# Recognition of a head decoration protein by a helical minibinder

The target was a head decoration protein from Paracoccaceae, possibly a single domain of it.

Target sequence: MDKFSDYPTTLVAPARDAQTVTPHNTNDLPVLPRAIYVGQTGDVSARLAGGQSVVFANVQGGTVLPVRAKGINQTGTTAGGLVALW

Starting binder, 82 residues: SMDEKELKELIKGLSEYEQQTVINLRKAVKGIKDKKSAFEYIEMFKGEVDEAAEEEPKALTPNKVEFIKKVMKKVKEEGINQ

Computed backbone of the complex, before any changes:
Amino acid sequence: MDKFSDYPTTLVAPARDAQTVTPHNTNDLPVLPRAIYVGQTGDVSARLAGGQSVVFANVQGGTVLPVRAKGINQTGTTAGGLVALW
Amino acid sequence: SMDEKELKELIKGLSEYEQQTVINLRKAVKGIKDKKSAFEYIEMFKGEVDEAAEEEPKALTPNKVEFIKKVMKKVKEEGINQ
Repeated sequence: MDKFSDYPTTLVAPARDAQTVTPHNTNDLPVLPRAIYVGQTGDVSARLAGGQSVVFANVQGGTVLPVRAKGINQTGTTAGGLVALW
Repeated sequence: SMDEKELKELIKGLSEYEQQTVINLRKAVKGIKDKKSAFEYIEMFKGEVDEAAEEEPKALTPNKVEFIKKVMKKVKEEGINQ
């Protein structure tokens, strides 16, 4: 139904789509997400749109990180089961 | 420093999704080891709140936005001073 094709994906609304993330130090995600789901506990090194990286230490499995990460670095990321949500 | 129960009482006027987002924001900030990164992350989130308010002004009223930003300020101070 086309009604939901215009529904915004924001901080106040759930994500409409998802894709598994394979961390990479240079390759960006195909779509800029609103959040990253973390399936397996560990550190997450996220690249922000401005190019800086932020390390979130010891992120518990089952956590949704509310970060608009253009990419997830391999270096510094020990968490698994990462899923980009947009 | 607020515990999780105190935070939930403070934000209970927000939607369930908004409440969970704030809780996840606090957890995310607590996991950032360096103060500059915590500041950059919180500044990113302030921009997201403003963008969301422009997208959904009936859901994110000016009073709610001001309240969320006050909560974010407390989260920033807690995370930077840890």

The site combined a largely nonpolar loop (target T10 to A15), a hydrophobic surface around target V54, F56 and P66, and the positive charges of target R34 and R68. The binder faced it mainly with helices 2 and 3. All structures were modeled, and all binding outcomes were predictions drawn from them, not measurements.

Each design was made from, and compared with, the best so far, called the working design. Residues belong to the binder unless marked as the target's.

## 1. Y17K+E48F

Y17K+E48F ranked far worse than the start. Y17 had lain along target L11 to P14, hydrogen-bonding to the backbone of target A13, while E48 had formed salt bridges with target R34 and R68. The variant could not be placed reliably, so the lost ring and the lost charge were both plausible causes.

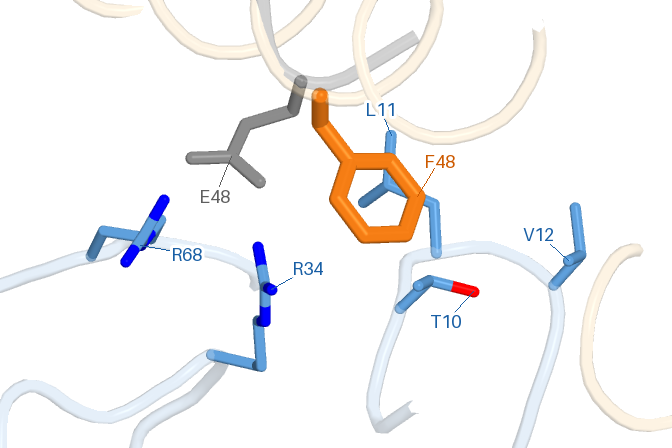
E48F overlaid on the earlier pose, with the old side chain gray, the new one orange and target residues, including L11, R34 and R68, blue. Only one of the repeated predictions is pictured each time, with dashes for its possible hydrogen bonds; the discussion ignores those that don't recur across predictions.

## 2. A28F+A52S

Predicted affinity fell steeply with A28F+A52S. A28 in helix 2 had rested against target F56, and A52 in helix 3 against target T10. No dependable complex emerged. A phenyl ring may have been too large for position 28, although this pair did not isolate it.

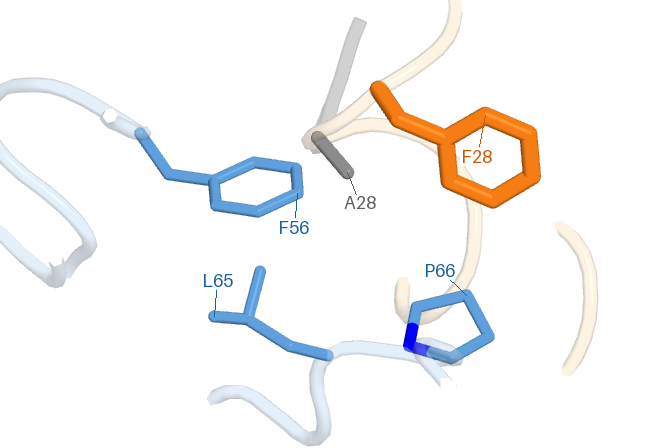
A28F on the earlier pose, beside target F56, L65 and P66.

## 3. Y17F

Y17F left predicted binding about the same and was not kept. Phenylalanine still contacted target V12, A13 and P14, but lost the hydrogen bond and the contact with target L11. The tyrosine hydroxyl therefore appeared to contribute little.

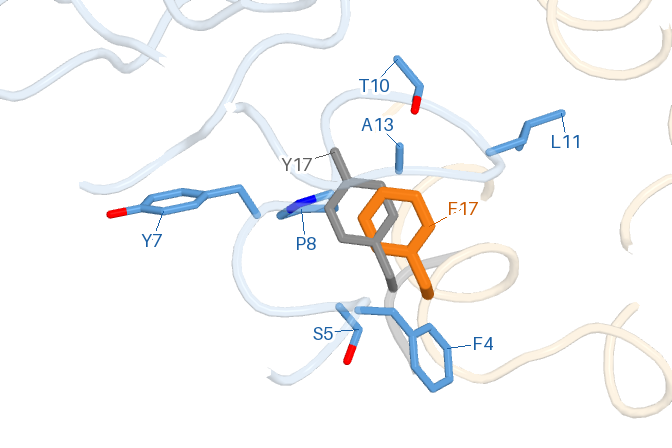
Y17F with target residues including T10, L11 and A13.

## 4. I32V

I32V was predicted to weaken binding greatly. From the loop after helix 2, I32 had reached target V54 and F56. Valine is just one carbon smaller, yet it gave no reliable binding arrangement, suggesting that this hydrophobic contact needed isoleucine's full reach.

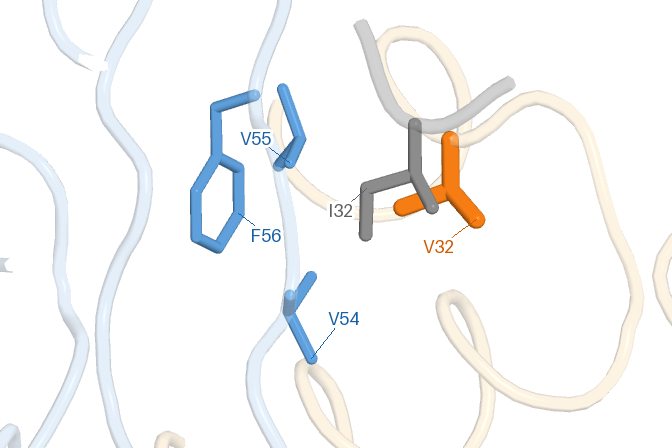
I32V on the earlier pose, near target V54, V55 and F56.

## 5. Y17K+E18L

The Y17K+E18L design ranked far worse. Both original helix 2 residues had touched target V12, and the variant's position was uncertain. As in design 1, lysine may have suited the nonpolar loop poorly, but again it had not been tested alone.

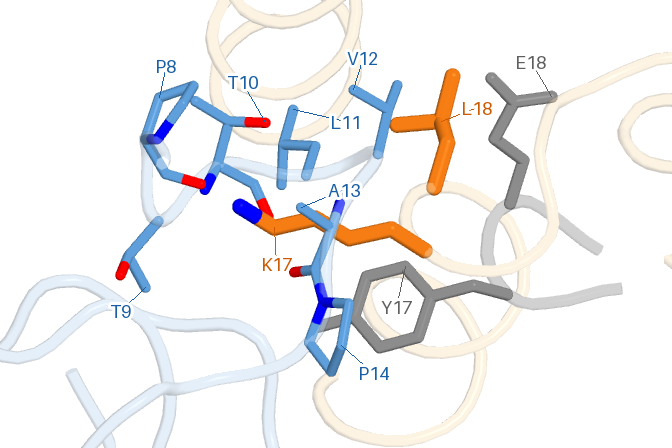
Y17K+E18L on the earlier pose, along target P8 to P14.

## 6. E18R

With E18R, predicted affinity dropped sharply. Glutamate had leaned on target V12, whereas the arginine variant yielded no trustworthy pose. Charge reversal may have been unfavorable at an arginine-bearing site, but the original contact did not explain so large a loss.

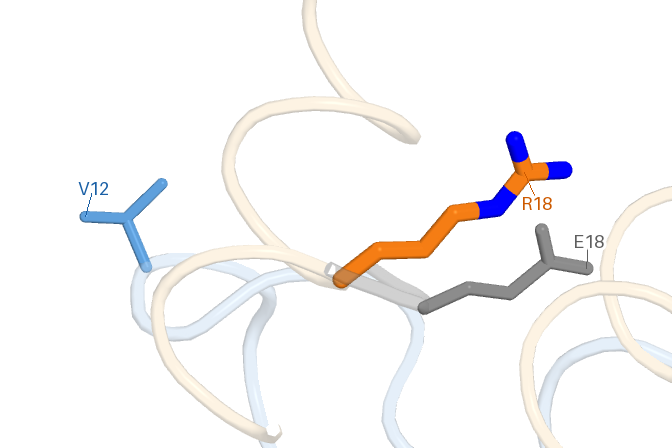
E18R beside target V12.

## 7. G31A

G31A was predicted to strengthen binding greatly, and the variant became the working design. At the end of helix 2, alanine preserved glycine's backbone hydrogen bond with target A57 and added packing against target F56. Elsewhere, T21 gained contact with target L11. The methyl group probably buried more hydrophobic surface and may also have steadied the helix.

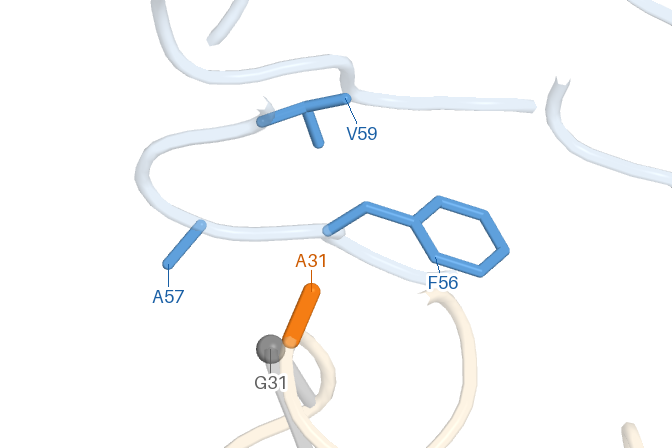
G31A with target F56, A57 and V59.

## 8. Y41R

Y41R ranked far below the new working design. From helix 3, tyrosine had contacted target F56, P66 and V67 and hydrogen-bonded to the backbone of target P66. No convincing complex formed with arginine, whose flexible, charged side chain was presumably a poor substitute for a ring on this nonpolar surface.

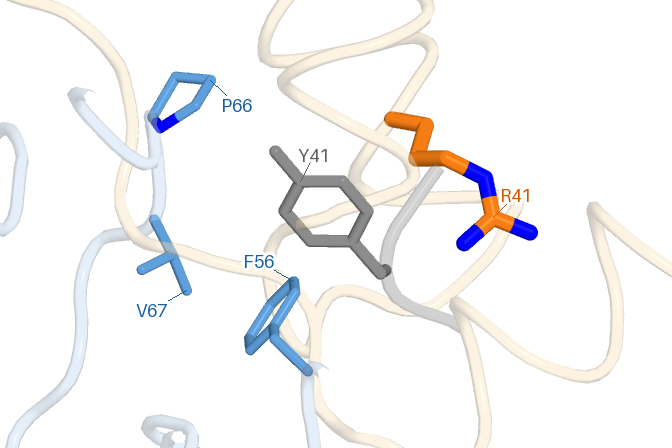
Y41R on the earlier pose, facing target F56, P66 and V67.

## 9. L25H+I32F

L25H+I32F brought a large fall in predicted affinity. L25 had only grazed target P66, while I32 had fitted against target V54 and F56. With no reliable model of the variant, either a polar histidine in helix 2 or an oversized ring in the loop could have been responsible.

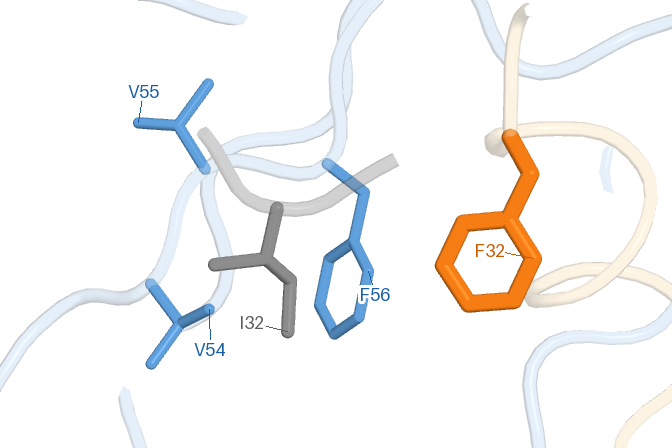
I32F on the earlier pose, next to target V54, V55 and F56.

## 10. E55K+F67A

E55K+F67A ranked better, and both mutations were carried forward. Neither original residue had made steady contact with the target. K55 in helix 3 now lay against target Y7 and hydrogen-bonded to it, a pairing suited to lysine's long chain and terminal amine. A67 in helix 4 stayed off the interface. The binder also shifted on the target, and neither mutation could be credited alone.

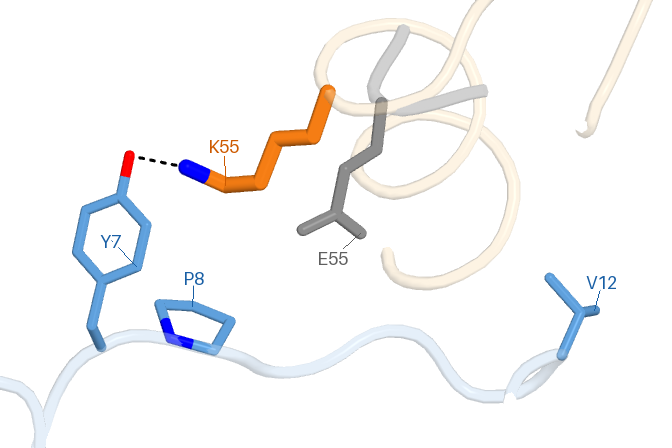
E55K with target Y7, P8 and V12.

## 11. Y41I

Predicted binding weakened greatly with Y41I. Isoleucine retained hydrophobicity but had neither the ring that met target F56 nor a hydroxyl for the backbone of target P66, and no secure pose resulted. Together with Y41R, this suggested a need for tyrosine's shape, its hydrogen bond, or both.

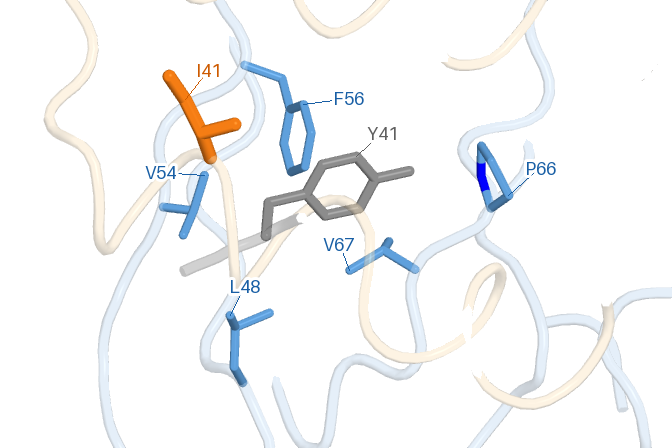
Y41I on the earlier pose, among target L48, V54, F56, P66 and V67.

## 12. E48P+A52V

The pair E48P+A52V ranked far worse. E48 had contacted target L11 and formed a salt bridge with target R68, and A52 had touched target T10. Neither replacement held a steady contact, and M44 lost its packing against target V67. Proline may have distorted helix 3 besides removing the charge, though valine's share was unknown.

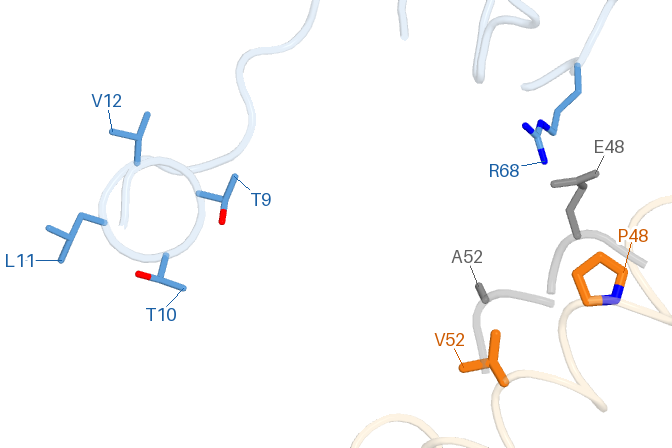
E48P+A52V near target T10, L11, V12 and R68.

## 13. T21W+A31V

T21W+A31V lowered predicted affinity. Tryptophan traded T21's hydrogen bond to the backbone of target L11 for packing against target L11, V12 and P66, while V31 kept alanine's contacts. However, F45 lost its packing with target P66, as did E48 with target R68. Added bulk on helix 2 may have displaced helix 3.

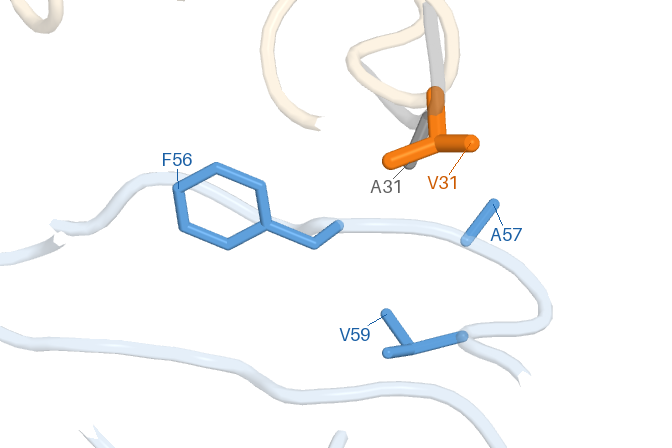
A31V with target F56, A57 and V59.

## 14. L25F+A28G

Predicted affinity rose with L25F+A28G, and both mutations entered the working design. Like leucine, F25 only brushed target P66. G28 lightly touched target F56 and L65, where alanine had pressed against target F56, and K55 gained contact with target T10. Helix 2 may have settled differently, but the local contacts did not clearly explain the gain.

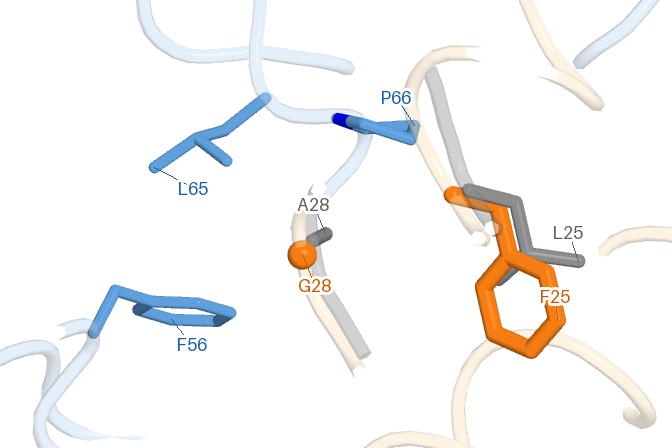
L25F+A28G beside target F56, L65 and P66.

## 15. V49I+E51W

V49I+E51W ranked about level with the working design and was set aside. Position 49 stayed marginal, grazing target V12 instead of target L11. W51 replaced a salt bridge to target R68 with packing against target Y7, and T21 lost contact with target L11. Gains and losses may have canceled.

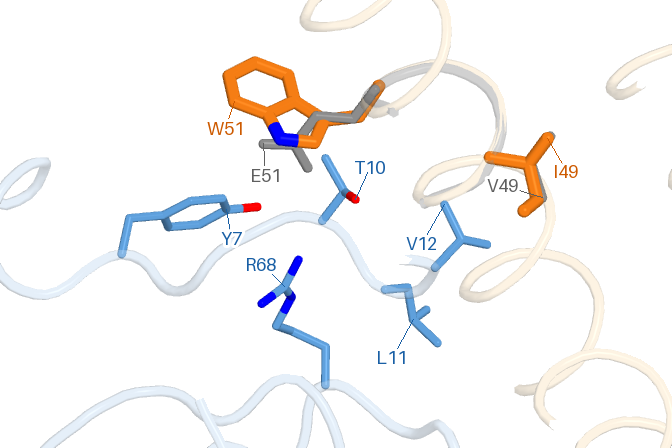
V49I+E51W with target residues including Y7, L11, V12 and R68.

## 16. I32W+E51Y

I32W+E51Y was predicted to weaken binding severely. I32 had contacted target V54 and F56, and E51 had paired with target R68, but the variant had no well-defined placement. Since position 51 had just tolerated an aromatic residue, tryptophan's bulk at position 32 was the likelier cause.

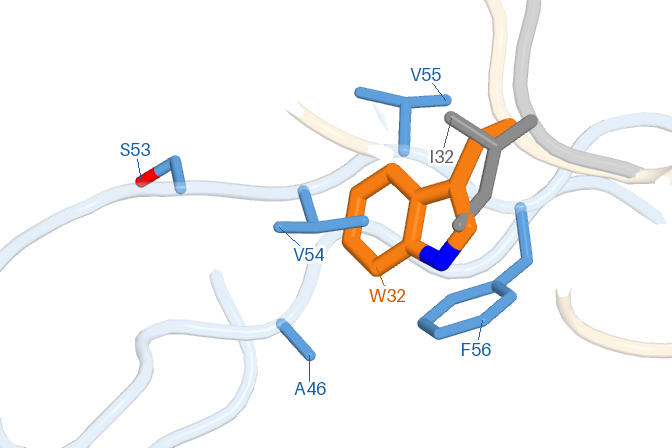
I32W on the earlier pose, near target A46 and S53 to F56.

## 17. A52S

A52S made little difference to predicted affinity and was not retained. Alanine, by now resting on target V12, gave way to a serine without steady contact. T21 and K55 also lost their packing against target L11 and T10, respectively. This tolerance pointed to A28F as the main liability in design 2, although the background had since changed.

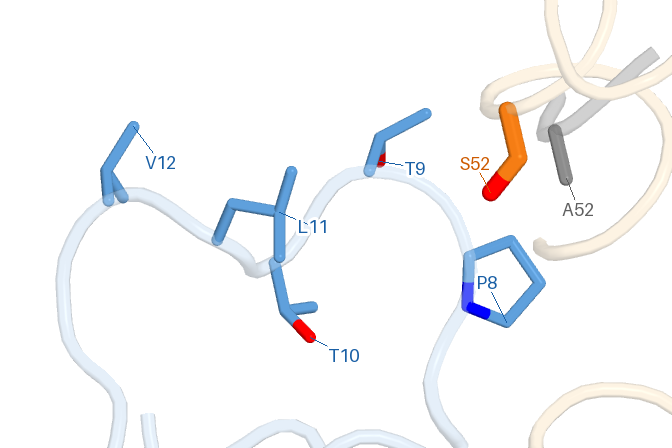
A52S alongside target P8 to V12.

## 18. Y17T+S37N

Y17T+S37N ranked about the same, leaving the working design unchanged. T17 kept contact with target V12 but lost target A13 and P14. In helix 3, N37 preserved serine's packing against target V54 and added a hydrogen bond to the backbone of target S53. Either that bond compensated, or the ring at position 17 was dispensable.

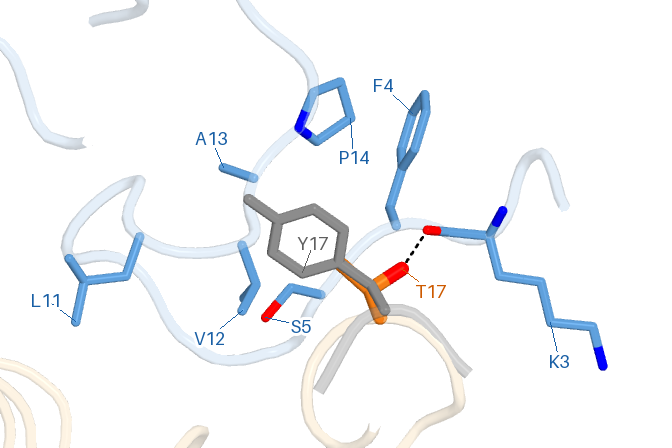
Y17T with target residues including V12, A13 and P14.

## What the target asked of a binder

The best design was design 14, which carried L25F+A28G+G31A+E55K+F67A and ranked far better than the start.

Final sequence: SMDEKELKELIKGLSEYEQQTVINFRKGVKAIKDKKSAFEYIEMFKGEVDEAAEKEPKALTPNKVEAIKKVMKKVKEEGINQ

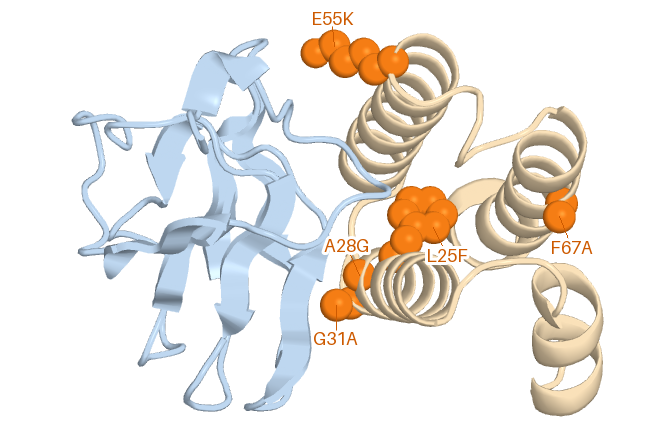
The final complex, with the target pale blue, the binder pale orange and side chains that differ from the start as orange spheres.

The predictions favored a close fit around target V54, F56 and P66: isoleucine at binder position 32, tyrosine at 41 and alanine at 31, the only substitution that improved the ranking by itself. They also favored a small residue at 28, with glycine doing best in combination with F25. Hydrogen bonds from N24, A31 and Y41 to the target's backbone accompanied this packing.

Beside that patch, the favored design set E48 and E51 against target R68, and Y17, E18, T21, F45 and K55 along the nonpolar loop. Glutamate appeared worth keeping at 18 and 48, although 48 was changed only in pairs. Positions 37, 49, 51 and 52 allowed some variation, and 17 accepted phenylalanine or, with S37N, threonine.

The predictions argued against shrinking or enlarging I32, replacing Y41, or placing arginine at 18. Less certainly, because the evidence came from paired mutations, they disfavored lysine at 17, proline at 48 and extra bulk at 21, 28 or 31.